Engineer: The target is a Uma2 family endonuclease from Chloroflexota, and the starting design is a 65-residue minibinder.

Target: MAIQERLYTIDDVWRLAQLPENELKHFYLINGELFWDMPPGYRHGRLAGHIFRFLLNYAEEHDLGEGTVESAYYPADDRQTLLAPDVAFLRKQAAPPDTHEKFVPRMPDLAVEISSPSNSLAELRRKAAVYLANGTELLWLVLPERAGVELWRADAEGQPVSEFVAQNGSVSGENVLPGFKLDLQRLFPS

Starting binder: MKKEYATDESMKAVLAEHGVDSLEELQEIYRGVQGDEDYDFDFSSWTLKEFAVFVAVVKNELKRR

Predicted structure:
């Protein structure tokens, strides 16, 4: 006789996050499976802050949309998947009203996930597949240990692809953030 | 909440669409594309859409070589 583990929803996460014993836990869901991370270390937080600063400065200057840090997103038709990217961007027309205080009922247009010691590359790549399968257009896997970024997106024919960009290159906002470029030497100085 | 989870049959169809004969071949391609990750695939909790994205990414990396 096989015993199935309990499947969780975004409502379960909202409730769990209110409990005092979970104060330091950052929950997420993939297809009903519950995961959590502890707060990140300094390098991770510094990278997230710099990436957010560059993205938001450009987005505000060009009136392109809104950025978030650690906010959680779920596909509107899937209440068993909930991800909180380190940095996210939504186009202007996709952003919820400023009064919205709950999880965002769509995937971000751009998501940034930064590697940490608690996550394997395989786990990050699973998240990347989840993001793209559920509507995210551009995903950056920031890999400090490799001094670069693994991009996931659709090619010109609509096929999912990835590409690694080392610290001597730059990453583009593509159609999500038109004209935006970030030189990776600004994130990974030598 | 209706999700189409990856099954042995549906995964076989996705793999065939990309010219991949088996999960074992996919794993070999994966190791070659992205280095030395020693990871046994377990897609039992993946949706078919997620699996299709992953297969496409892995296979498209090979085509770029």
């Amino acid at each position: 006789m096989a015993i199935q583990e309990r499947l969780y929803t975004i409502d379960d996460v909202w409730r769990l996050a209110q409990l005092p014993e979970n104060e330091l836990k950052h929950f997420y869901l993939i297809n009903g499976e519950l995961f959590w991370d502890m707060p990140p270390g300094y390098r991770h937080g510094r990278l997230a802050g710099h990436i957010f600063r560059f993205l938001l400065n450009y987005a505000e200057e060009h009136d392109l949309g809104e950025g978030t840090v650690e906010s959680a997103y779920y596909p509107a038709d899937d209440r068993q998947t909930l991800l909180a990217p380190d940095v996210a961007f939504l186009r202007k027309q996709a952003a919820p009203p400023d009064t919205h205080e709950k999880f965002v009922p769509r995937m971000p247009d751009l998501a940034v996930e930064i590697s940490s010691p608690s996550n394997s590359l395989a786990e990050l790549r699973r998240k990347a597949a989840v993001y793209l399968a559920n509507g995210t257009e551009l995903l950056w896997l920031v890999l400090p240990e490799r001094a670069g970024v693994e991009l996931w997106r659709a090619d010109a024919e609509g096929q999912p692809v990835s590409e690694f960009v080392a610290q001597n290159g730059s990453v583009s906002g593509e159609n999500v953030l038109p004209g935006f470029k970030l030189d990776l030497q600004r994130l990974f100085p030598s | 909440m209706k999700k189409e989870y990856a099954t042995d049959e549906s995964m076989k169809a996705v793999l065939a669409e990309h010219g991949v004969d088996s999960l074992e071949e996919l794993q070999e391609i994966y190791r070659g594309v992205q280095g030395d990750e020693d990871y046994d695939f377990d897609f039992s909790s993946w949706t078919l859409k997620e699996f299709a994205v992953f297969v496409a990414v892995v296979k498209n990396e090979l085509k770029r070589r």

Where is the site?

Analyst: It spans the target's helix around Arg125 and Ala133, the strands bearing Trp152 and Pro160, and loops at Asn31 and Asp78. All structures and binding outcomes here are computed, not measured.

Engineer: The first trial is Gln34Asn in the binder. It would impair recognition of the target. True?

Analyst: Not true; predicted recognition stays steady. Gln34, in helix 2, lies against the target's Arg125 and hydrogen-bonds to it. The shorter asparagine keeps only the bond, so the lost packing seems to matter little. The starting design remains the running best.

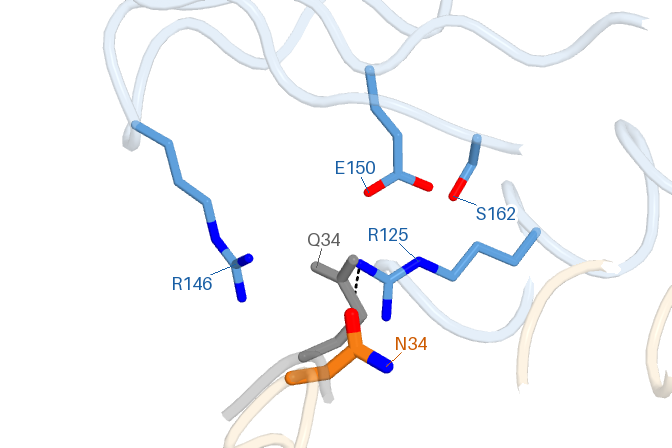
Gln34Asn, with the old side chain gray, the new one orange, and target residues including Arg125 and Glu150 blue. Only one of the repeated predictions is pictured each time, with dashes for its possible hydrogen bonds; the description keeps to bonds found in a majority of the models.

Engineer: If Tyr30Asp+Val57Leu were made, would binding suffer?

Analyst: Yes, predicted binding suffers badly, and the binder has no reliable placement. Tyr30, in helix 2, rests against and hydrogen-bonds to target Arg125, while Val57, in helix 3, meets target Trp152, Pro160 and Val161. Aspartate may be too short or leucine too bulky, but their effects can't be separated.

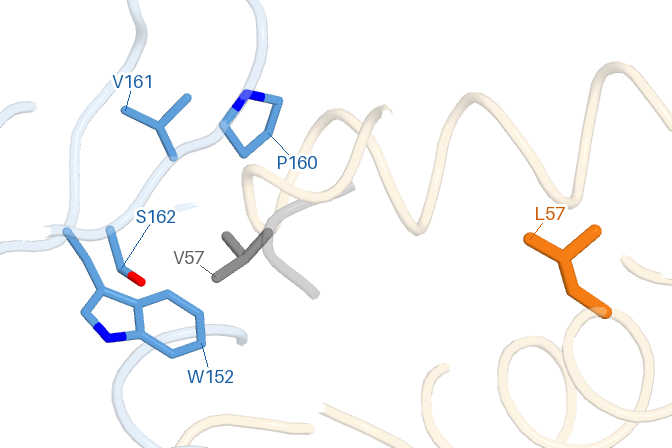
Val57Leu laid onto the earlier pose, beside target Trp152, Pro160 and Val161.

Engineer: Does Val53Asn+Val57Ile strengthen the binder's hold?

Analyst: No, modelled binding gets far weaker, again without a trustworthy pose. Val53, in helix 3, sits among the target's Ala129, Leu132, Ala133, Trp152 and Pro160. A polar amide probably suits that nonpolar patch poorly, though the larger isoleucine at 57 could also contribute.

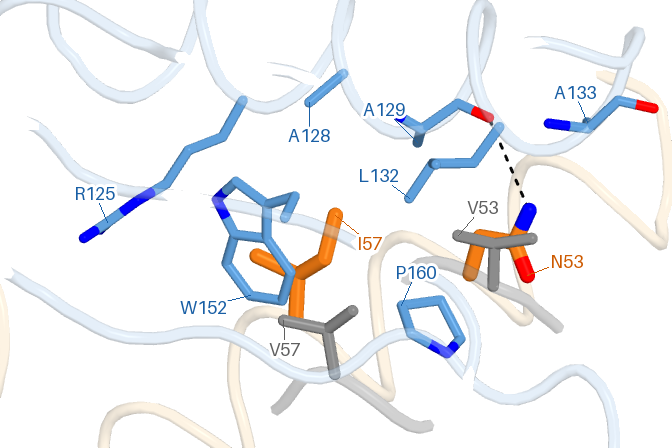
Val53Asn+Val57Ile with target Ala129, Leu132, Ala133, Trp152 and Pro160.

Engineer: Should I expect Ser45Gly to leave binding intact, or change it?

Analyst: Expect it to stay intact. This loop serine's hydrogen bonds to target Glu33 and Arg126 vanish, but the backbone bond to target Asn31 needs no side chain and survives. Binder Arg64 also gains a bond to the backbone of target Ser162, perhaps compensating. The mutation isn't kept.

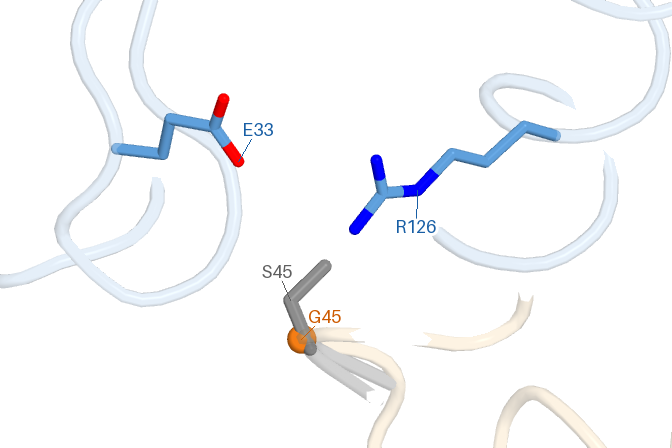
Ser45Gly beside target Glu33 and Arg126.

Engineer: I'm worried Arg64Ile might wreck binding. Should I be?

Analyst: Yes, binding is predicted to worsen sharply, leaving no dependable pose. Arg64, near the end of helix 3, has no lasting target contact in the starting design, so the contacts don't explain the loss. The start is still the running best.

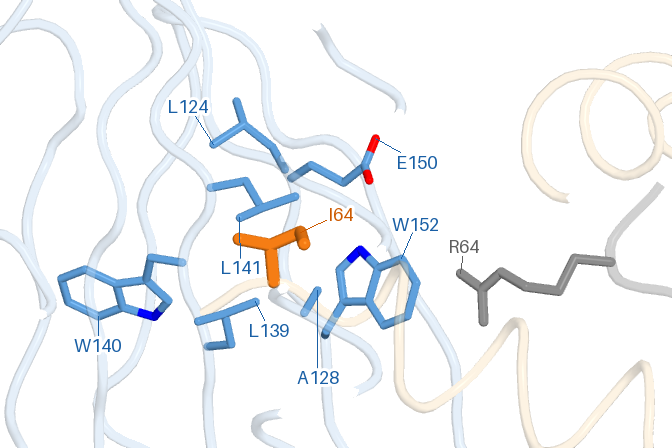
Arg64Ile laid onto the earlier pose, with target residues including Leu124, Glu150 and Trp152.

Engineer: Asp36Thr+Glu61Ser would impair recognition. True?

Analyst: Not true; predicted recognition improves. Loop residue 36, previously without a stable partner, now hydrogen-bonds to target Arg125. In helix 3, Glu61 only grazes target Ser162, whereas the smaller serine settles against Val161 and Ser162 and bonds to the latter's backbone. Either mutation could be responsible, and both enter the running best.

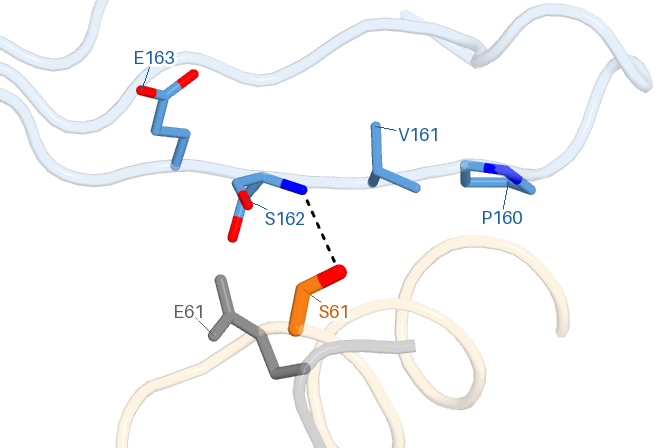
Glu61Ser beside target Pro160, Val161, Ser162 and Glu163.

Engineer: Does adding Gln34Tyr strengthen the hold?

Analyst: Yes, it strengthens predicted binding. In the running best, Gln34 merely brushes target Arg146. Tyrosine lies against target Arg125 and Glu150 and hydrogen-bonds to Ser162, so a broad ring with a polar tip seems to bridge helix and strand. Among other shifts, binder Phe41 replaces Tyr39 against target Ala122, and binder Lys3 gains a bond to target Thr81. This becomes the running best.

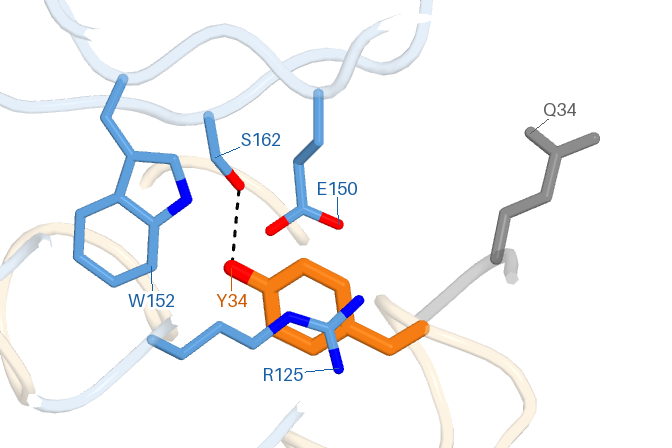
Gln34Tyr, with the old binder laid onto the new pose, near target Arg125, Glu150 and Ser162.

Engineer: Does Arg31Lys tighten binding?

Analyst: No, computed binding stays roughly where it is. Neither side chain at this helix 2 position consistently reaches the target, and the positive charge is conserved. Arg31 stays.

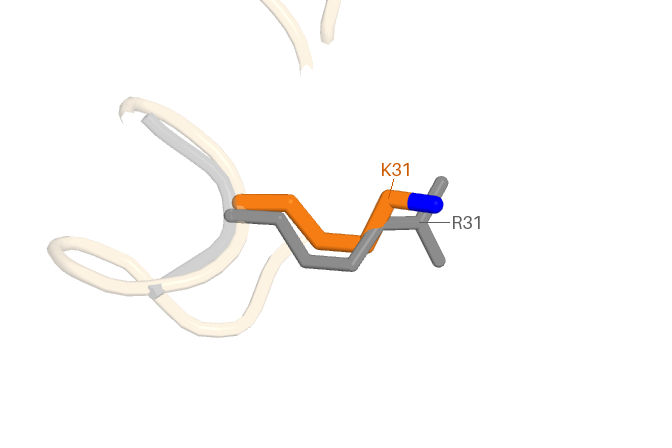
Arg31Lys, with no target residue close enough to draw.

Engineer: Should Ala13Lys+Thr36Asp leave binding intact, or change it?

Analyst: The prediction leaves it intact. Position 13, in helix 1, engages nothing on the target either way, and Thr36 has no steady contact now that Tyr34 is present. Restoring aspartate makes salt bridges to target Arg125 and Arg146, while binder Phe41 leaves target Ala122. The cost of stripping water from those charges may offset their attraction. Neither mutation is kept.

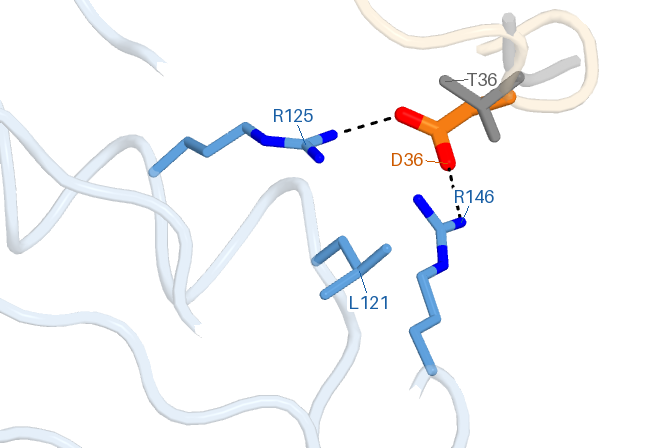
Thr36Asp beside target Leu121, Arg125 and Arg146.

Engineer: Should I worry that Tyr34Ile+Phe54His might wreck binding?

Analyst: Yes, it is predicted to worsen greatly. Ile34 still touches target Arg125 and adds a backbone hydrogen bond there, but loses Glu150 and Ser162. In helix 3, His54 gives up phenylalanine's faint contact with target Ala129 and Trp152. Losing tyrosine's reach is a plausible cause, though the more polar histidine may share the blame.

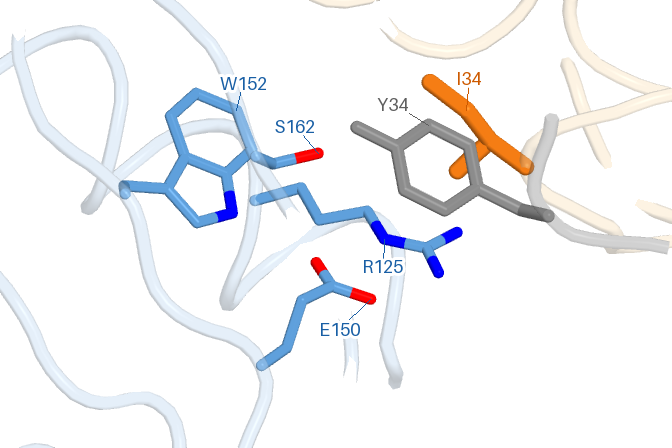
Tyr34Ile with target Arg125, Glu150, Trp152 and Ser162.

Engineer: Ala13Lys+Ile29Leu would impair recognition. True?

Analyst: Not true; modelled recognition stays steady. These positions, in helices 1 and 2, make no persistent target contact before or after. Binder Lys3 loses its bond to target Thr81, which suggests that bond is dispensable. The running best is unchanged.

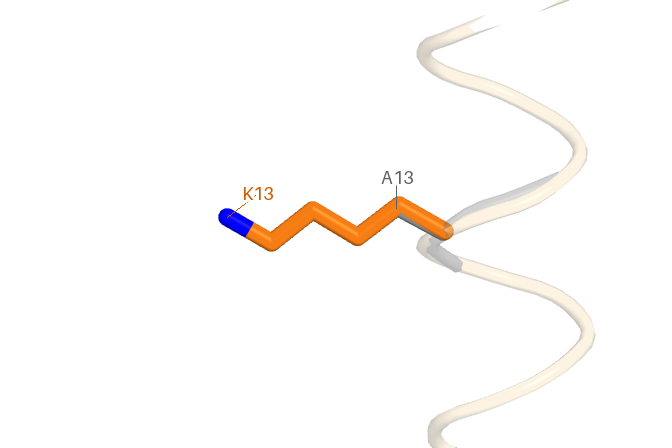
Ala13Lys, with no target residue near enough to show.

Engineer: If Phe54Leu were made, would binding suffer?

Analyst: No, it is expected to hold steady. Phe54 only skims target Ala129 and Trp152, and leucine still skims Trp152. A nonpolar side chain without a ring apparently suffices at this edge of the interface. Phe54 stays.

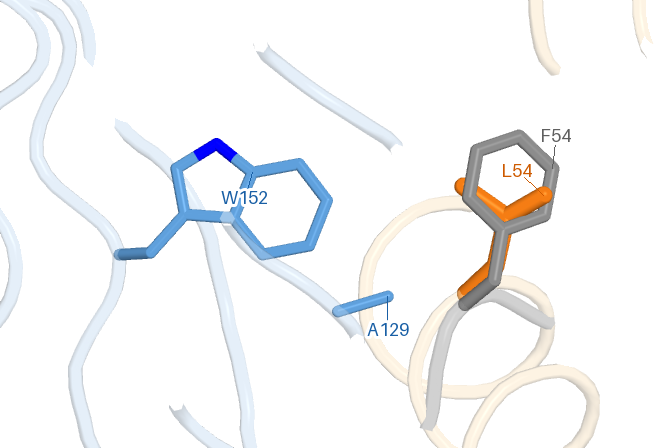
Phe54Leu beside target Ala129 and Trp152.

Engineer: Does Tyr5Phe strengthen the hold on the target?

Analyst: No, predicted binding is about the same. Either ring at this loop position rests on target Asn31, so the hydroxyl appears unnecessary. The running best keeps Tyr5.

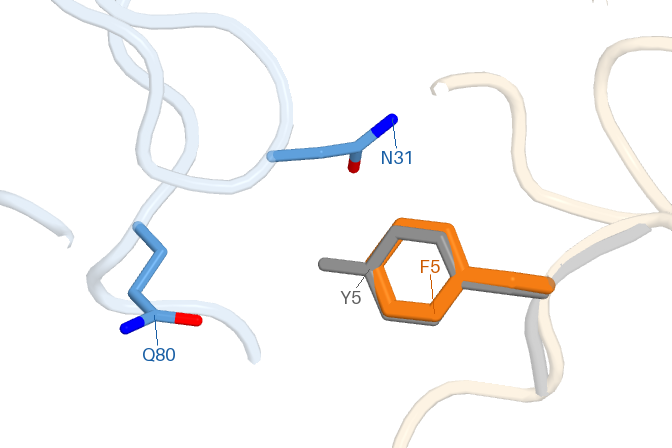
Tyr5Phe beside target Asn31 and Gln80.

Engineer: Should I expect Tyr30Leu+Ser45Gly to leave binding intact, or change it?

Analyst: Expect a change for the worse. Leu30 loses both the packing and the hydrogen bond with target Arg125, while Gly45 makes backbone bonds to target Asn31 and Arg126. Ser45Gly alone is neutral in the starting design, so losing Tyr30 is the likelier cause, although the background differs.

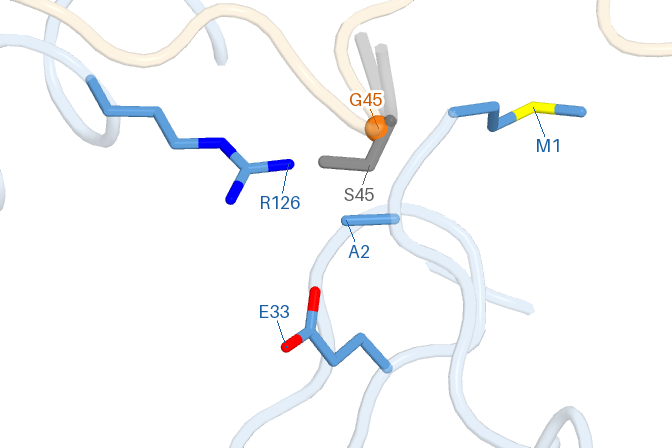
Ser45Gly with target residues including Glu33 and Arg126.

Engineer: I'm worried about Tyr34Phe+Ser61Ala. Should I be?

Analyst: Yes, binding is predicted to worsen. Each mutation removes a hydroxyl that hydrogen-bonds to target Ser162. Phe34 stays against target Arg125 but leaves Glu150, and Ala61 hardly reaches Ser162. Those polar bonds probably matter, but this trial can't say which matters more.

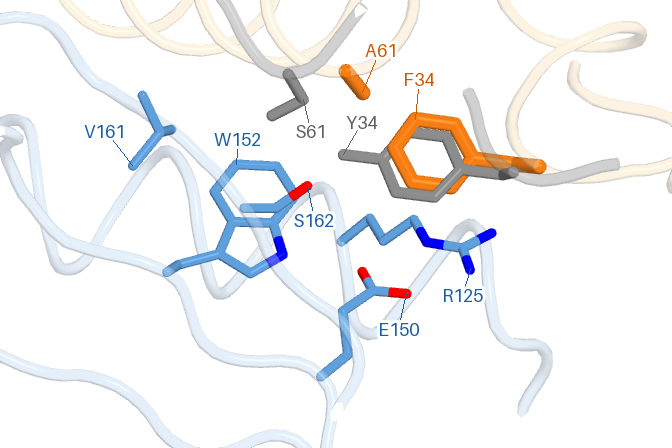
Tyr34Phe+Ser61Ala with target Arg125, Glu150, Val161 and Ser162.

Engineer: Tyr34Ala+Glu50Pro would impair recognition. True?

Analyst: True, predicted recognition is severely impaired. Ala34 retains only a glancing contact with target Arg125. In helix 3, Glu50 hydrogen-bonds to target Asn31 and leans on Val130; proline touches Ala129, Val130 and Ala133 but loses the bond. Proline may also strain the helix, so either mutation could account for the drop.

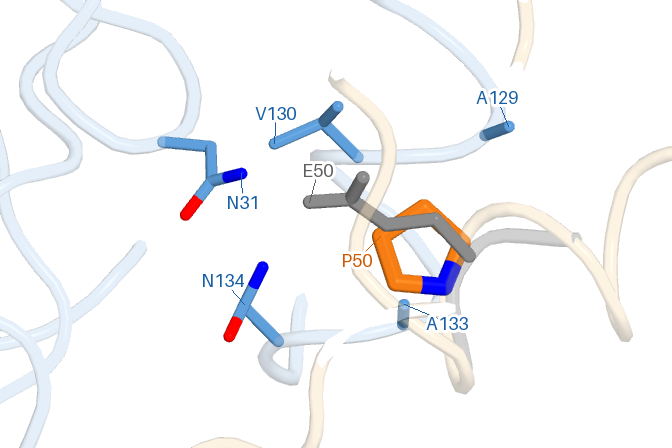
Glu50Pro with target Asn31, Ala129, Val130 and Ala133.

Engineer: Which design is best overall?

Analyst: The one carrying Gln34Tyr+Asp36Thr+Glu61Ser. It is predicted to bind far better than the start, with a confidently modelled interface.

Final binder: MKKEYATDESMKAVLAEHGVDSLEELQEIYRGVYGTEDYDFDFSSWTLKEFAVFVAVVKNSLKRR

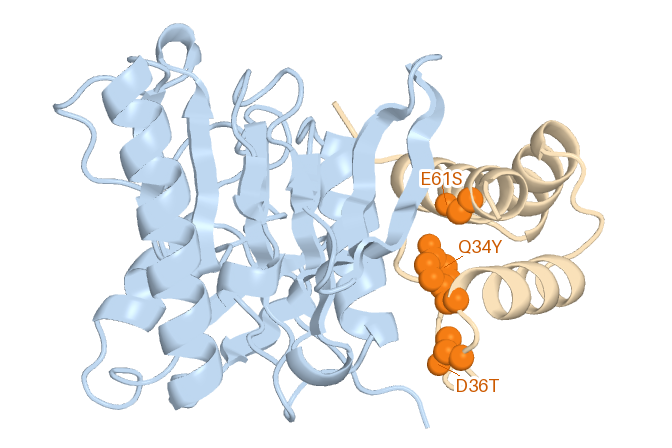
The final complex, with the target pale blue, the binder pale orange and the side chains that differ from the start as orange spheres.

Engineer: What does this target want from a binder?

Analyst: The predictions favor tyrosines at binder positions 30 and 34 against target Arg125, with Tyr34 also reaching Glu150 and Ser162, and a small hydroxyl side chain at binder 61 bonding to that same serine. They favor keeping the compact, nonpolar valines at 53 and 57 on the target patch running from Ala129 and Leu132 to Trp152 and Pro160. Around these, binder Lys3 pairs with target Asp78, binder Trp46 covers target Arg126, and binder Glu50 and the backbone at 45 hydrogen-bond to target Asn31, though Lys3 and Trp46 are never varied.

Conservative swaps at binder 5, 29, 31 and 54 look tolerated, and extra salt bridges from 36 bring no evident gain. The predictions disfavor isoleucine at 64. With the caution that the evidence comes from paired mutations, they also argue against losing the ring at 30, stripping the hydroxyls from 34 and 61, making 53 polar, enlarging 57 or putting proline at 50.